# Fitting a helical minibinder to a GNAT family acetyltransferase

This site on a bacterial GNAT family N-acetyltransferase mixes aromatic and aliphatic side chains with charged groups and exposed backbone. The chemical problem is to cover the greasy surface while compensating any polar group that loses its water. The starting binder had 63 residues and met the site with two helices. All structures and binding outcomes here were computed, not measured.

Target sequence: MSVQIRQYKDTDLDAVLSSWEVATRLAHPFMTEEFIAQERKNVAEIYLPNTDTWVAQIDGEVRGFIALMGNEVGAIFLQPEFHGQGVGKALMDKAQELHGDLEVEVFKENVIGRKFYARYGFEHLEEKQHEPTGQQLLRLKFTANNRIN

Starting binder: MTEKEELEEALREWYRVARAMVAEIEALMRRGDKKEAIRLIMKLMDHFEVGKQILLALEEVSQ

Structure prediction before any mutation:
Amino acid sequence: MSVQIRQYKDTDLDAVLSSWEVATRLAHPFMTEEFIAQERKNVAEIYLPNTDTWVAQIDGEVRGFIALMGNEVGAIFLQPEFHGQGVGKALMDKAQELHGDLEVEVFKENVIGRKFYARYGFEHLEEKQHEPTGQQLLRLKFTANNRIN
Amino acid sequence: MTEKEELEEALREWYRVARAMVAEIEALMRRGDKKEAIRLIMKLMDHFEVGKQILLALEEVSQ
Repeated sequence: MSVQIRQYKDTDLDAVLSSWEVATRLAHPFMTEEFIAQERKNVAEIYLPNTDTWVAQIDGEVRGFIALMGNEVGAIFLQPEFHGQGVGKALMDKAQELHGDLEVEVFKENVIGRKFYARYGFEHLEEKQHEPTGQQLLRLKFTANNRIN
Repeated sequence: MTEKEELEEALREWYRVARAMVAEIEALMRRGDKKEAIRLIMKLMDHFEVGKQILLALEEVSQ
């Protein structure tokens, strides 16, 4: 298995959207086609054009991505069948290489994401309520080693 | 309340939160707050994973 982390390019759009849509439909078989279509548009038209996104290409195919807004991790996505194989770490290592210190916001409900960030070395910075949803929102920080490295 | 009923209530709350996120993303875009809209789009993707865990648990208790 060959894993390459490279910058997203416009020709990746269909692969990224297809990967996202498959995972989303598995997660929510009850979702209406209208709801799924709207979120697909948001990823394609708002999110991807406005982030610095890097893809995980596995055996020649795009299987995941990390999206950055400066040193903030906007999201990290990986197709479920590739979880637990170091690909998420490889995506985050690219973010750390680019920016050193990183920050991320994650809803408290997202236990899987929180465990991933904790294993990578992110630490709790603050917690507040996200007013529109009523959900608890965490901000986490990764501090890169300084000149000692 | 049974474990199944608790999970069914969690799933209803999950849908409420998902729709609140969608509505807020749309409102943020209308106000021109694109950065916050982008953040929330990605959190909605994370929220889908939470919904999956509720559904798997509900299937398990319904066997």

Each variant was built on the reference, meaning the best design so far, initially the starting binder.

## Variant 1

With leucine 11 to tyrosine, glutamate 24 to tyrosine, valine 50 to arginine and lysine 52 to isoleucine, predicted affinity was much lower than the reference's. Binder Glu24 had rested against target Pro132, and binder Lys52 against target Ala27. The variant could not be placed reliably, so no single change could be blamed.

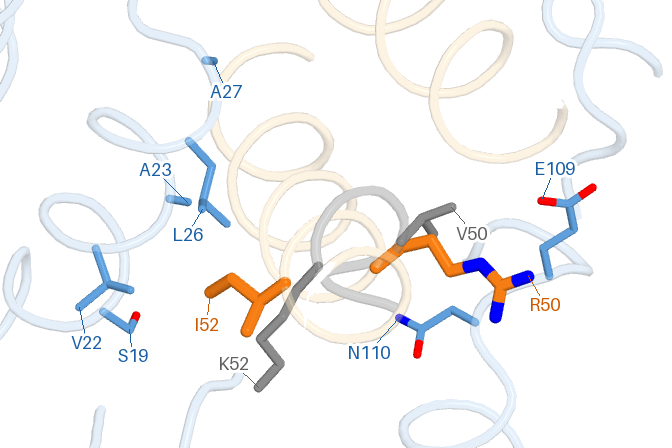
Lysine 52 to isoleucine and valine 50 to arginine, with old side chains gray, new ones orange, and target residues including Ala27, Glu109 and Asn110 blue. Only one of the repeated predictions is pictured each time, with dashes for its possible hydrogen bonds; a bond that most other predictions lack is treated as absent in the text.

## Variant 2

The binder bearing valine 17 to isoleucine was predicted to stick about as well as the reference. Both branched side chains lay against target Thr133 and Gln135, so the extra carbon apparently added little. Valine stayed.

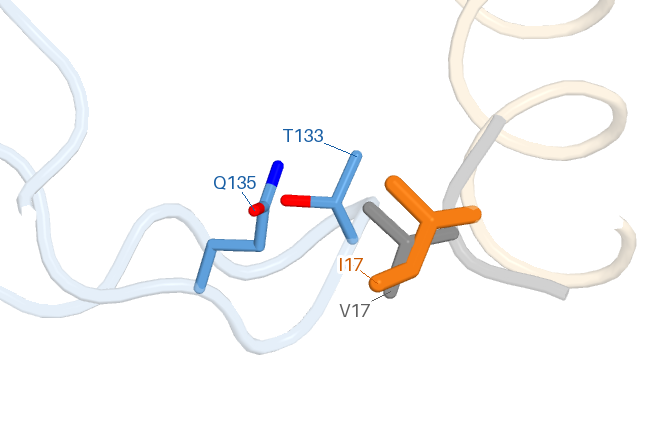
Valine 17 to isoleucine, with target Thr133 and Gln135.

## Variant 3

Together, alanine 20 to isoleucine and lysine 52 to glutamine increased predicted affinity. On helix 1, Ile20 reached target Pro132 as well as Thr133. On helix 2, Gln52 traded contact with target Ala27 for a hydrogen bond to the target's Ala23 backbone. Either could have helped, and both entered the reference.

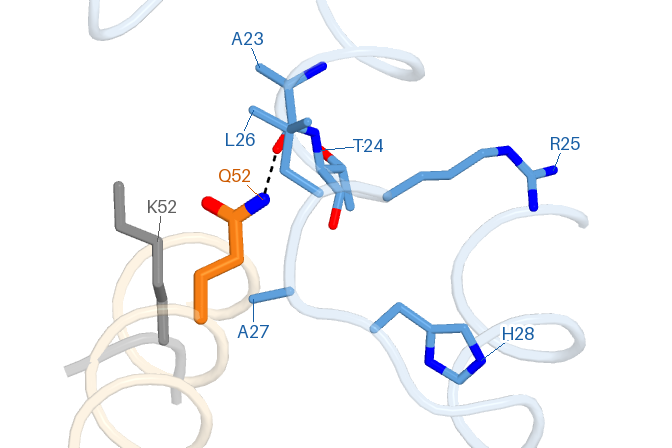
Lysine 52 to glutamine, with target Ala23 through His28.

## Variant 4

The changes were tyrosine 15 to leucine and leucine 44 to phenylalanine, and the modelled hold was looser. Binder Tyr15 had touched target Met31 and Phe35, whereas leucine touched Phe30 and Met31. Binder Phe44 reached target Phe35 while keeping Glu39, but that added contact did not make the pair favorable.

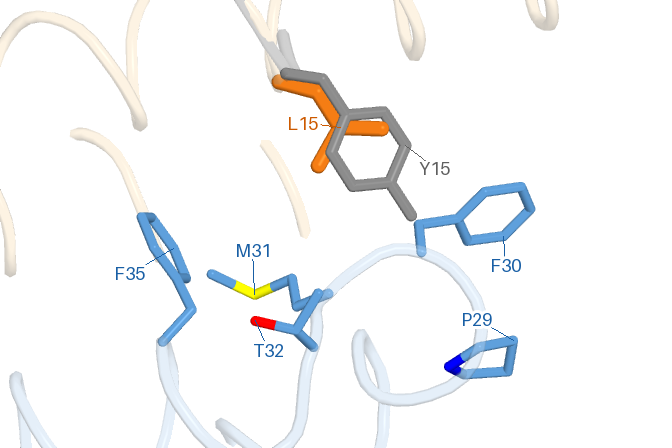
Tyrosine 15 to leucine, with target Phe30, Met31 and Phe35.

## Variant 5

Tryptophan 14 to glutamine, isoleucine 38 to valine, lysine 43 to arginine and valine 50 to isoleucine left the predicted hold tighter. Binder Arg43 kept the salt bridge to target Glu105 and added a hydrogen bond to His130, despite the target's positive Lys128 nearby. Arginine's broad guanidinium group can serve several partners at once.

Binder Val38 picked up target Tyr47, and binder Ile50 picked up target Phe107, while binder position 14 gave up target Phe35. The pose also shifted, further blurring the credit. All four changes were carried forward.

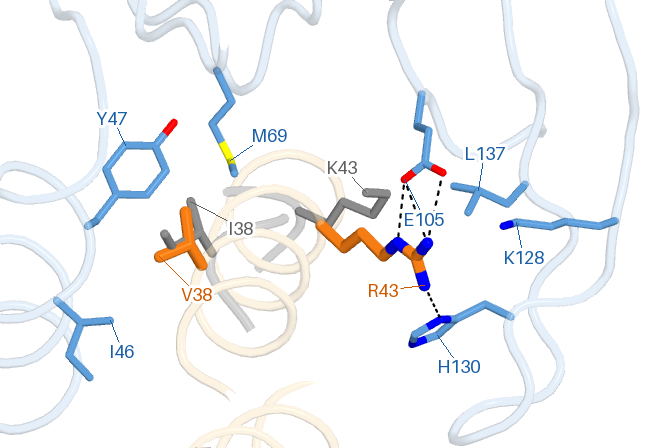
Lysine 43 to arginine and isoleucine 38 to valine, with target Tyr47, Met69, Glu105 and His130.

## Variant 6

Relative to the reference, leucine 40 to arginine greatly weakened the predicted association. Leucine had only grazed target His130, and arginine grazed His130 and Pro132. Losses elsewhere, including binder Gln53's hydrogen bond to the target's Ile112 backbone, suggested that the long, charged side chain disturbed the binder's seating.

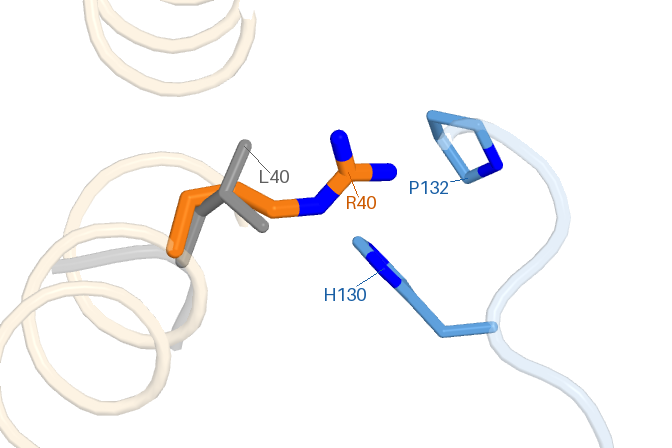
Leucine 40 to arginine, with target His130 and Pro132.

## Variant 7

With tyrosine 15 to leucine and glutamine 53 to valine, computed affinity was much lower. Binder position 15 lost target Phe35 and its hydrogen bonds to Thr32. Binder Val53 still touched target Ile112 but could not reproduce glutamine's bonds to Asn110 and the Val111 and Ile112 backbone. Either loss of polar chemistry could have mattered.

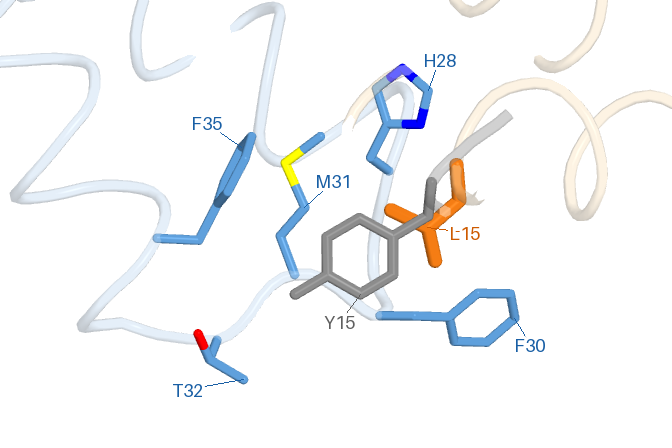
Tyrosine 15 to leucine, with target Phe30, Thr32 and Phe35.

## Variant 8

The binder bearing aspartate 46 to alanine was expected to stick far worse than the reference. Aspartate had hydrogen-bonded to target Asn110 and the Phe107 backbone. With alanine, no dependable binding arrangement emerged, suggesting that the carboxylate anchored helix 2.

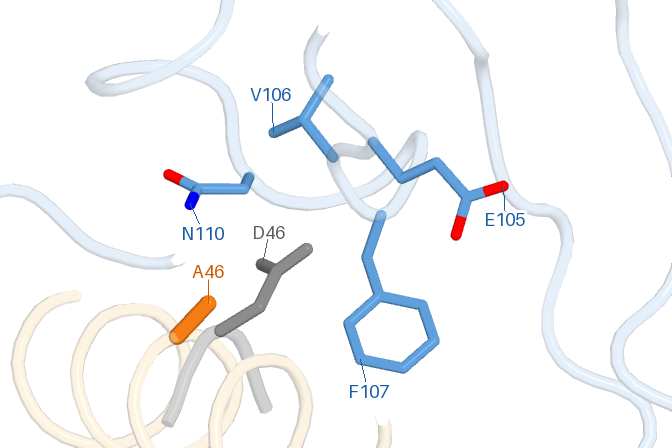
Aspartate 46 to alanine, with target Val106, Phe107 and Asn110.

## Variant 9

The glutamate 49 to asparagine change decreased predicted affinity. A hydrogen bond to target Asn110 gave way to one with the target's Ile76 backbone. That was apparently a poor trade, even though binder Met45 gained contact with target Trp20 and Ala75.

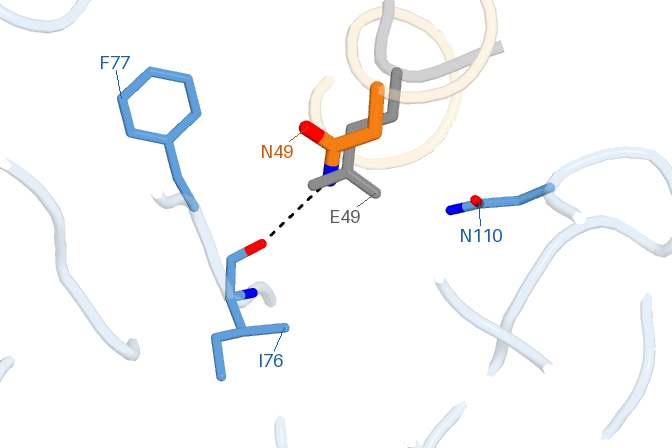
Glutamate 49 to asparagine, with target Ile76, Phe77 and Asn110.

## Variant 10

The change was valine 38 to threonine, and the modelled hold was about the same. Threonine, similar in shape but more polar, kept target Tyr47, Asn50 and Met69 while losing Ile46. This partly polar patch seemed to tolerate a hydroxyl. The reference kept valine.

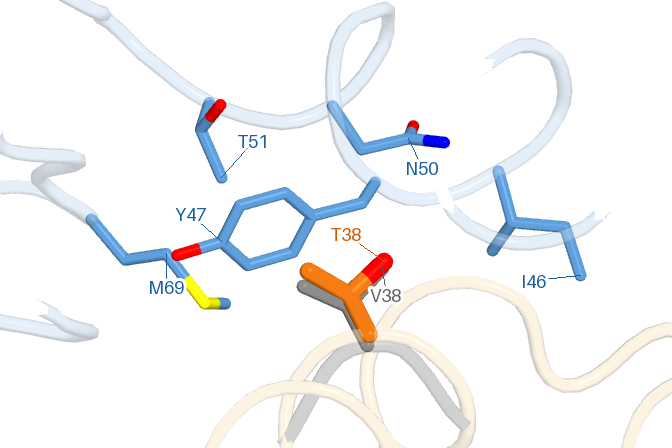
Valine 38 to threonine, with target Ile46, Tyr47, Asn50 and Met69.

## Variant 11

Arginine 12 to methionine, valine 17 to histidine, isoleucine 20 to aspartate and isoleucine 41 to glutamine left the predicted hold far looser. Binder His17 touched target Gln135 instead of Thr133, and binder Asp20 found no lasting partner. Binder Gln41 hydrogen-bonded to target Glu39 but lost Asn42 and Ile46. Reduced nonpolar packing was a plausible cause, though no change was isolated.

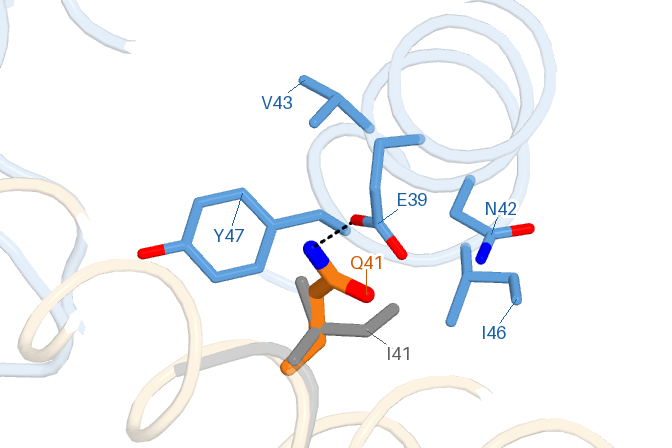
Isoleucine 41 to glutamine, with target Glu39, Asn42, Ile46 and Tyr47.

## Variant 12

Relative to the reference, arginine 43 to methionine sharply weakened the computed association. Methionine still lay against target Phe107, His130 and Leu137, but lost the Glu105 salt bridge and the His130 hydrogen bond. Packing alone seemed insufficient here.

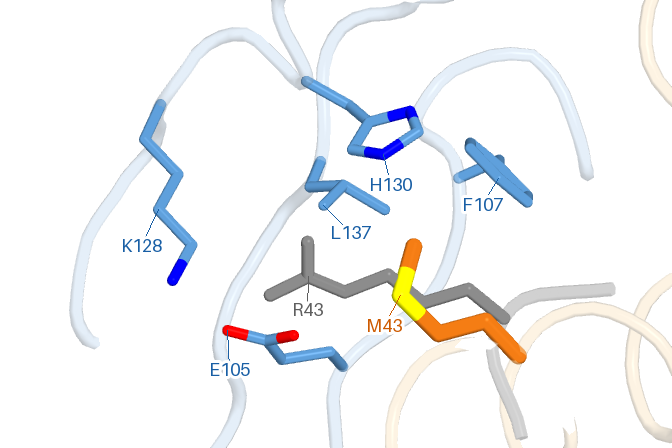
Arginine 43 to methionine, with target Glu105, Phe107, His130 and Leu137.

## Variant 13

The aspartate 46 to asparagine variant had much lower predicted affinity. The amide bonded to target Tyr117 and the Glu105 backbone instead of Asn110 and the Phe107 backbone, and helix 1 contacts rearranged. Since asparagine nearly matches aspartate in size, the charge or the paired acceptor oxygens probably mattered, consistent with the alanine result.

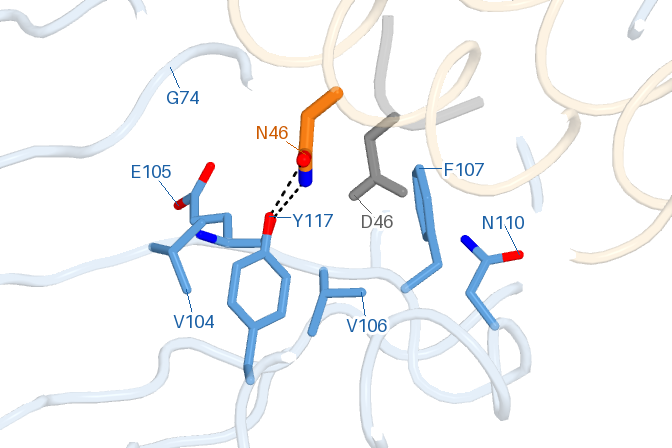
Aspartate 46 to asparagine, with target Glu105, Phe107, Asn110 and Tyr117.

## Variant 14

The binder bearing arginine 19 to lysine, arginine 39 to phenylalanine, isoleucine 41 to arginine and phenylalanine 48 to asparagine was predicted to stick worse. Binder Phe48 had nestled among target Trp20, Thr24, His28, Met31 and Phe35, and asparagine retained only His28. Binder position 39 lost its salt bridge to target Glu72, while binder Arg41 formed one with target Glu39. The missing ring at position 48 was a reasonable suspect, but was never tested alone.

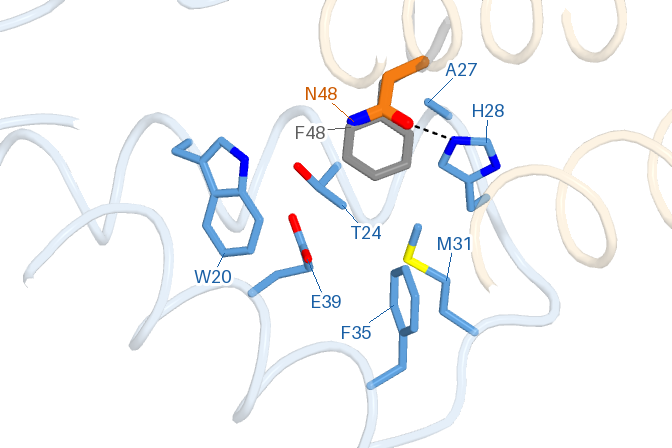
Phenylalanine 48 to asparagine, with target Trp20, His28, Met31 and Phe35.

## Variant 15

The methionine 21 to serine change greatly decreased modelled affinity. Methionine had stretched from helix 1 to target Phe107 and Thr133. Serine made no consistent contact, presumably being too short and polar to cover that surface.

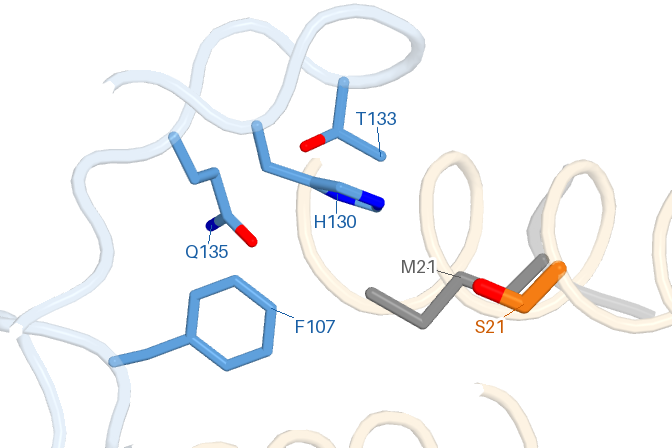
Methionine 21 to serine, with target Phe107, His130 and Thr133.

## Variant 16

The change was valine 17 to alanine, and the predicted hold was much looser. Alanine still touched target Thr133, so local contacts did not explain the size of the drop. Given that isoleucine had been tolerated, branched bulk here may have helped position helix 1.

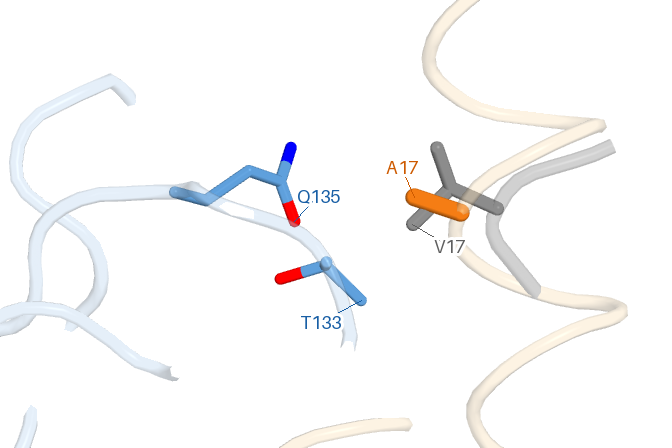
Valine 17 to alanine, with target Thr133 and Gln135.

## Variant 17

Arginine 19 to lysine left the computed hold tighter than the reference's. Both positive side chains leaned on target Phe35, and the contacts offered no explanation. Lysine was carried forward. It had also appeared in variant 14, showing how a group of changes can conceal a useful one.

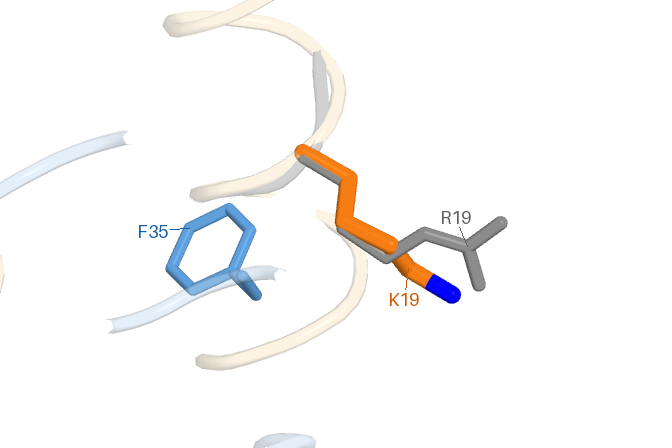
Arginine 19 to lysine, with target Phe35.

## Variant 18

Relative to the reference, leucine 40 to alanine strengthened the predicted association. Alanine gave up contact with target His130, but binder Met21 now packed against that histidine and binder Glu24 hydrogen-bonded to it. A small side chain may have let helix 1 approach, which would also fit the poor result with arginine. Alanine joined the reference.

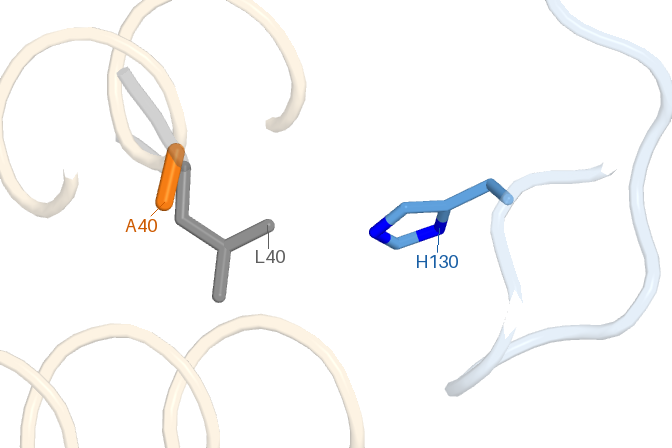
Leucine 40 to alanine, with target His130.

## Variant 19

With isoleucine 20 to alanine, alanine 27 to glutamate, arginine 43 to tyrosine and glutamine 52 to lysine, predicted affinity was much lower. Binder Ala20 lost target Pro132 and Thr133, and binder Tyr43 offered target Glu105 a hydrogen bond in place of a salt bridge. Binder Glu27 had no stable partner, and binder Lys52 kept contact with target Ala27. Positions 20 and 43 were therefore the likelier causes.

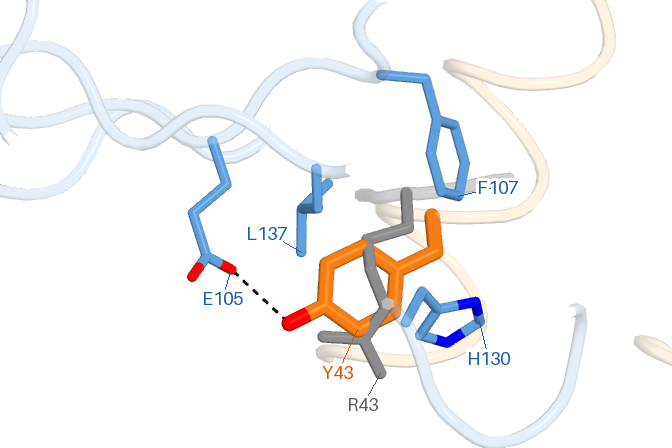
Arginine 43 to tyrosine, with target Glu105, Phe107, His130 and Leu137.

## The resulting design

Variant 18 was the best overall, with far stronger predicted binding than the start. It carried Gln14, Lys19, Ile20, Val38, Ala40, Arg43, Ile50 and Gln52.

Final binder: MTEKEELEEALREQYRVAKIMVAEIEALMRRGDKKEAVRAIMRLMDHFEIGQQILLALEEVSQ

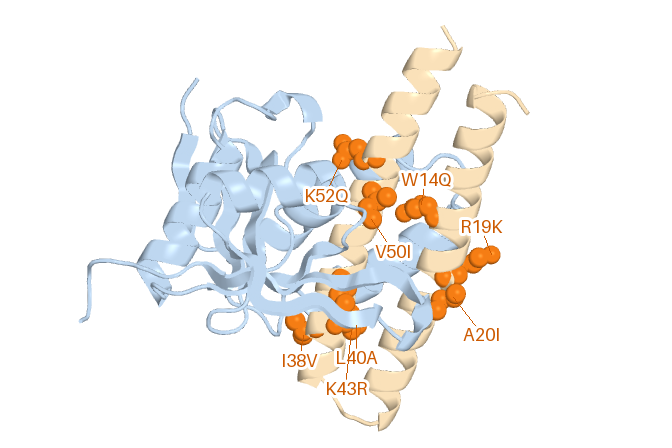
The final complex, with the target pale blue, the binder pale orange, and side chains that differ from the start as orange spheres.

## What this target wants from a binder

On helix 2, the predictions favored specific polar partners: aspartate at 46 for target Asn110 and the Phe107 backbone, glutamate at 49 for target Asn110, and a positive side chain at 43 for target Glu105. On helix 1, they favored a long nonpolar Met21 against target Phe107, valine or isoleucine at 17 against target Thr133, and lysine over arginine at 19. Binder position 40, near target His130, did best when small.

Evidence from grouped changes was less certain, but supported the binder's aromatic Tyr15 and Phe48 around target Met31 and Phe35, along with its nonpolar Ile20 and Ile41 and hydrogen-bonding Gln53. Binder position 38 accepted valine or threonine.

The predictions argued against neutralizing binder positions 43, 46 or 49, shrinking 17 or 21, or placing arginine at 40.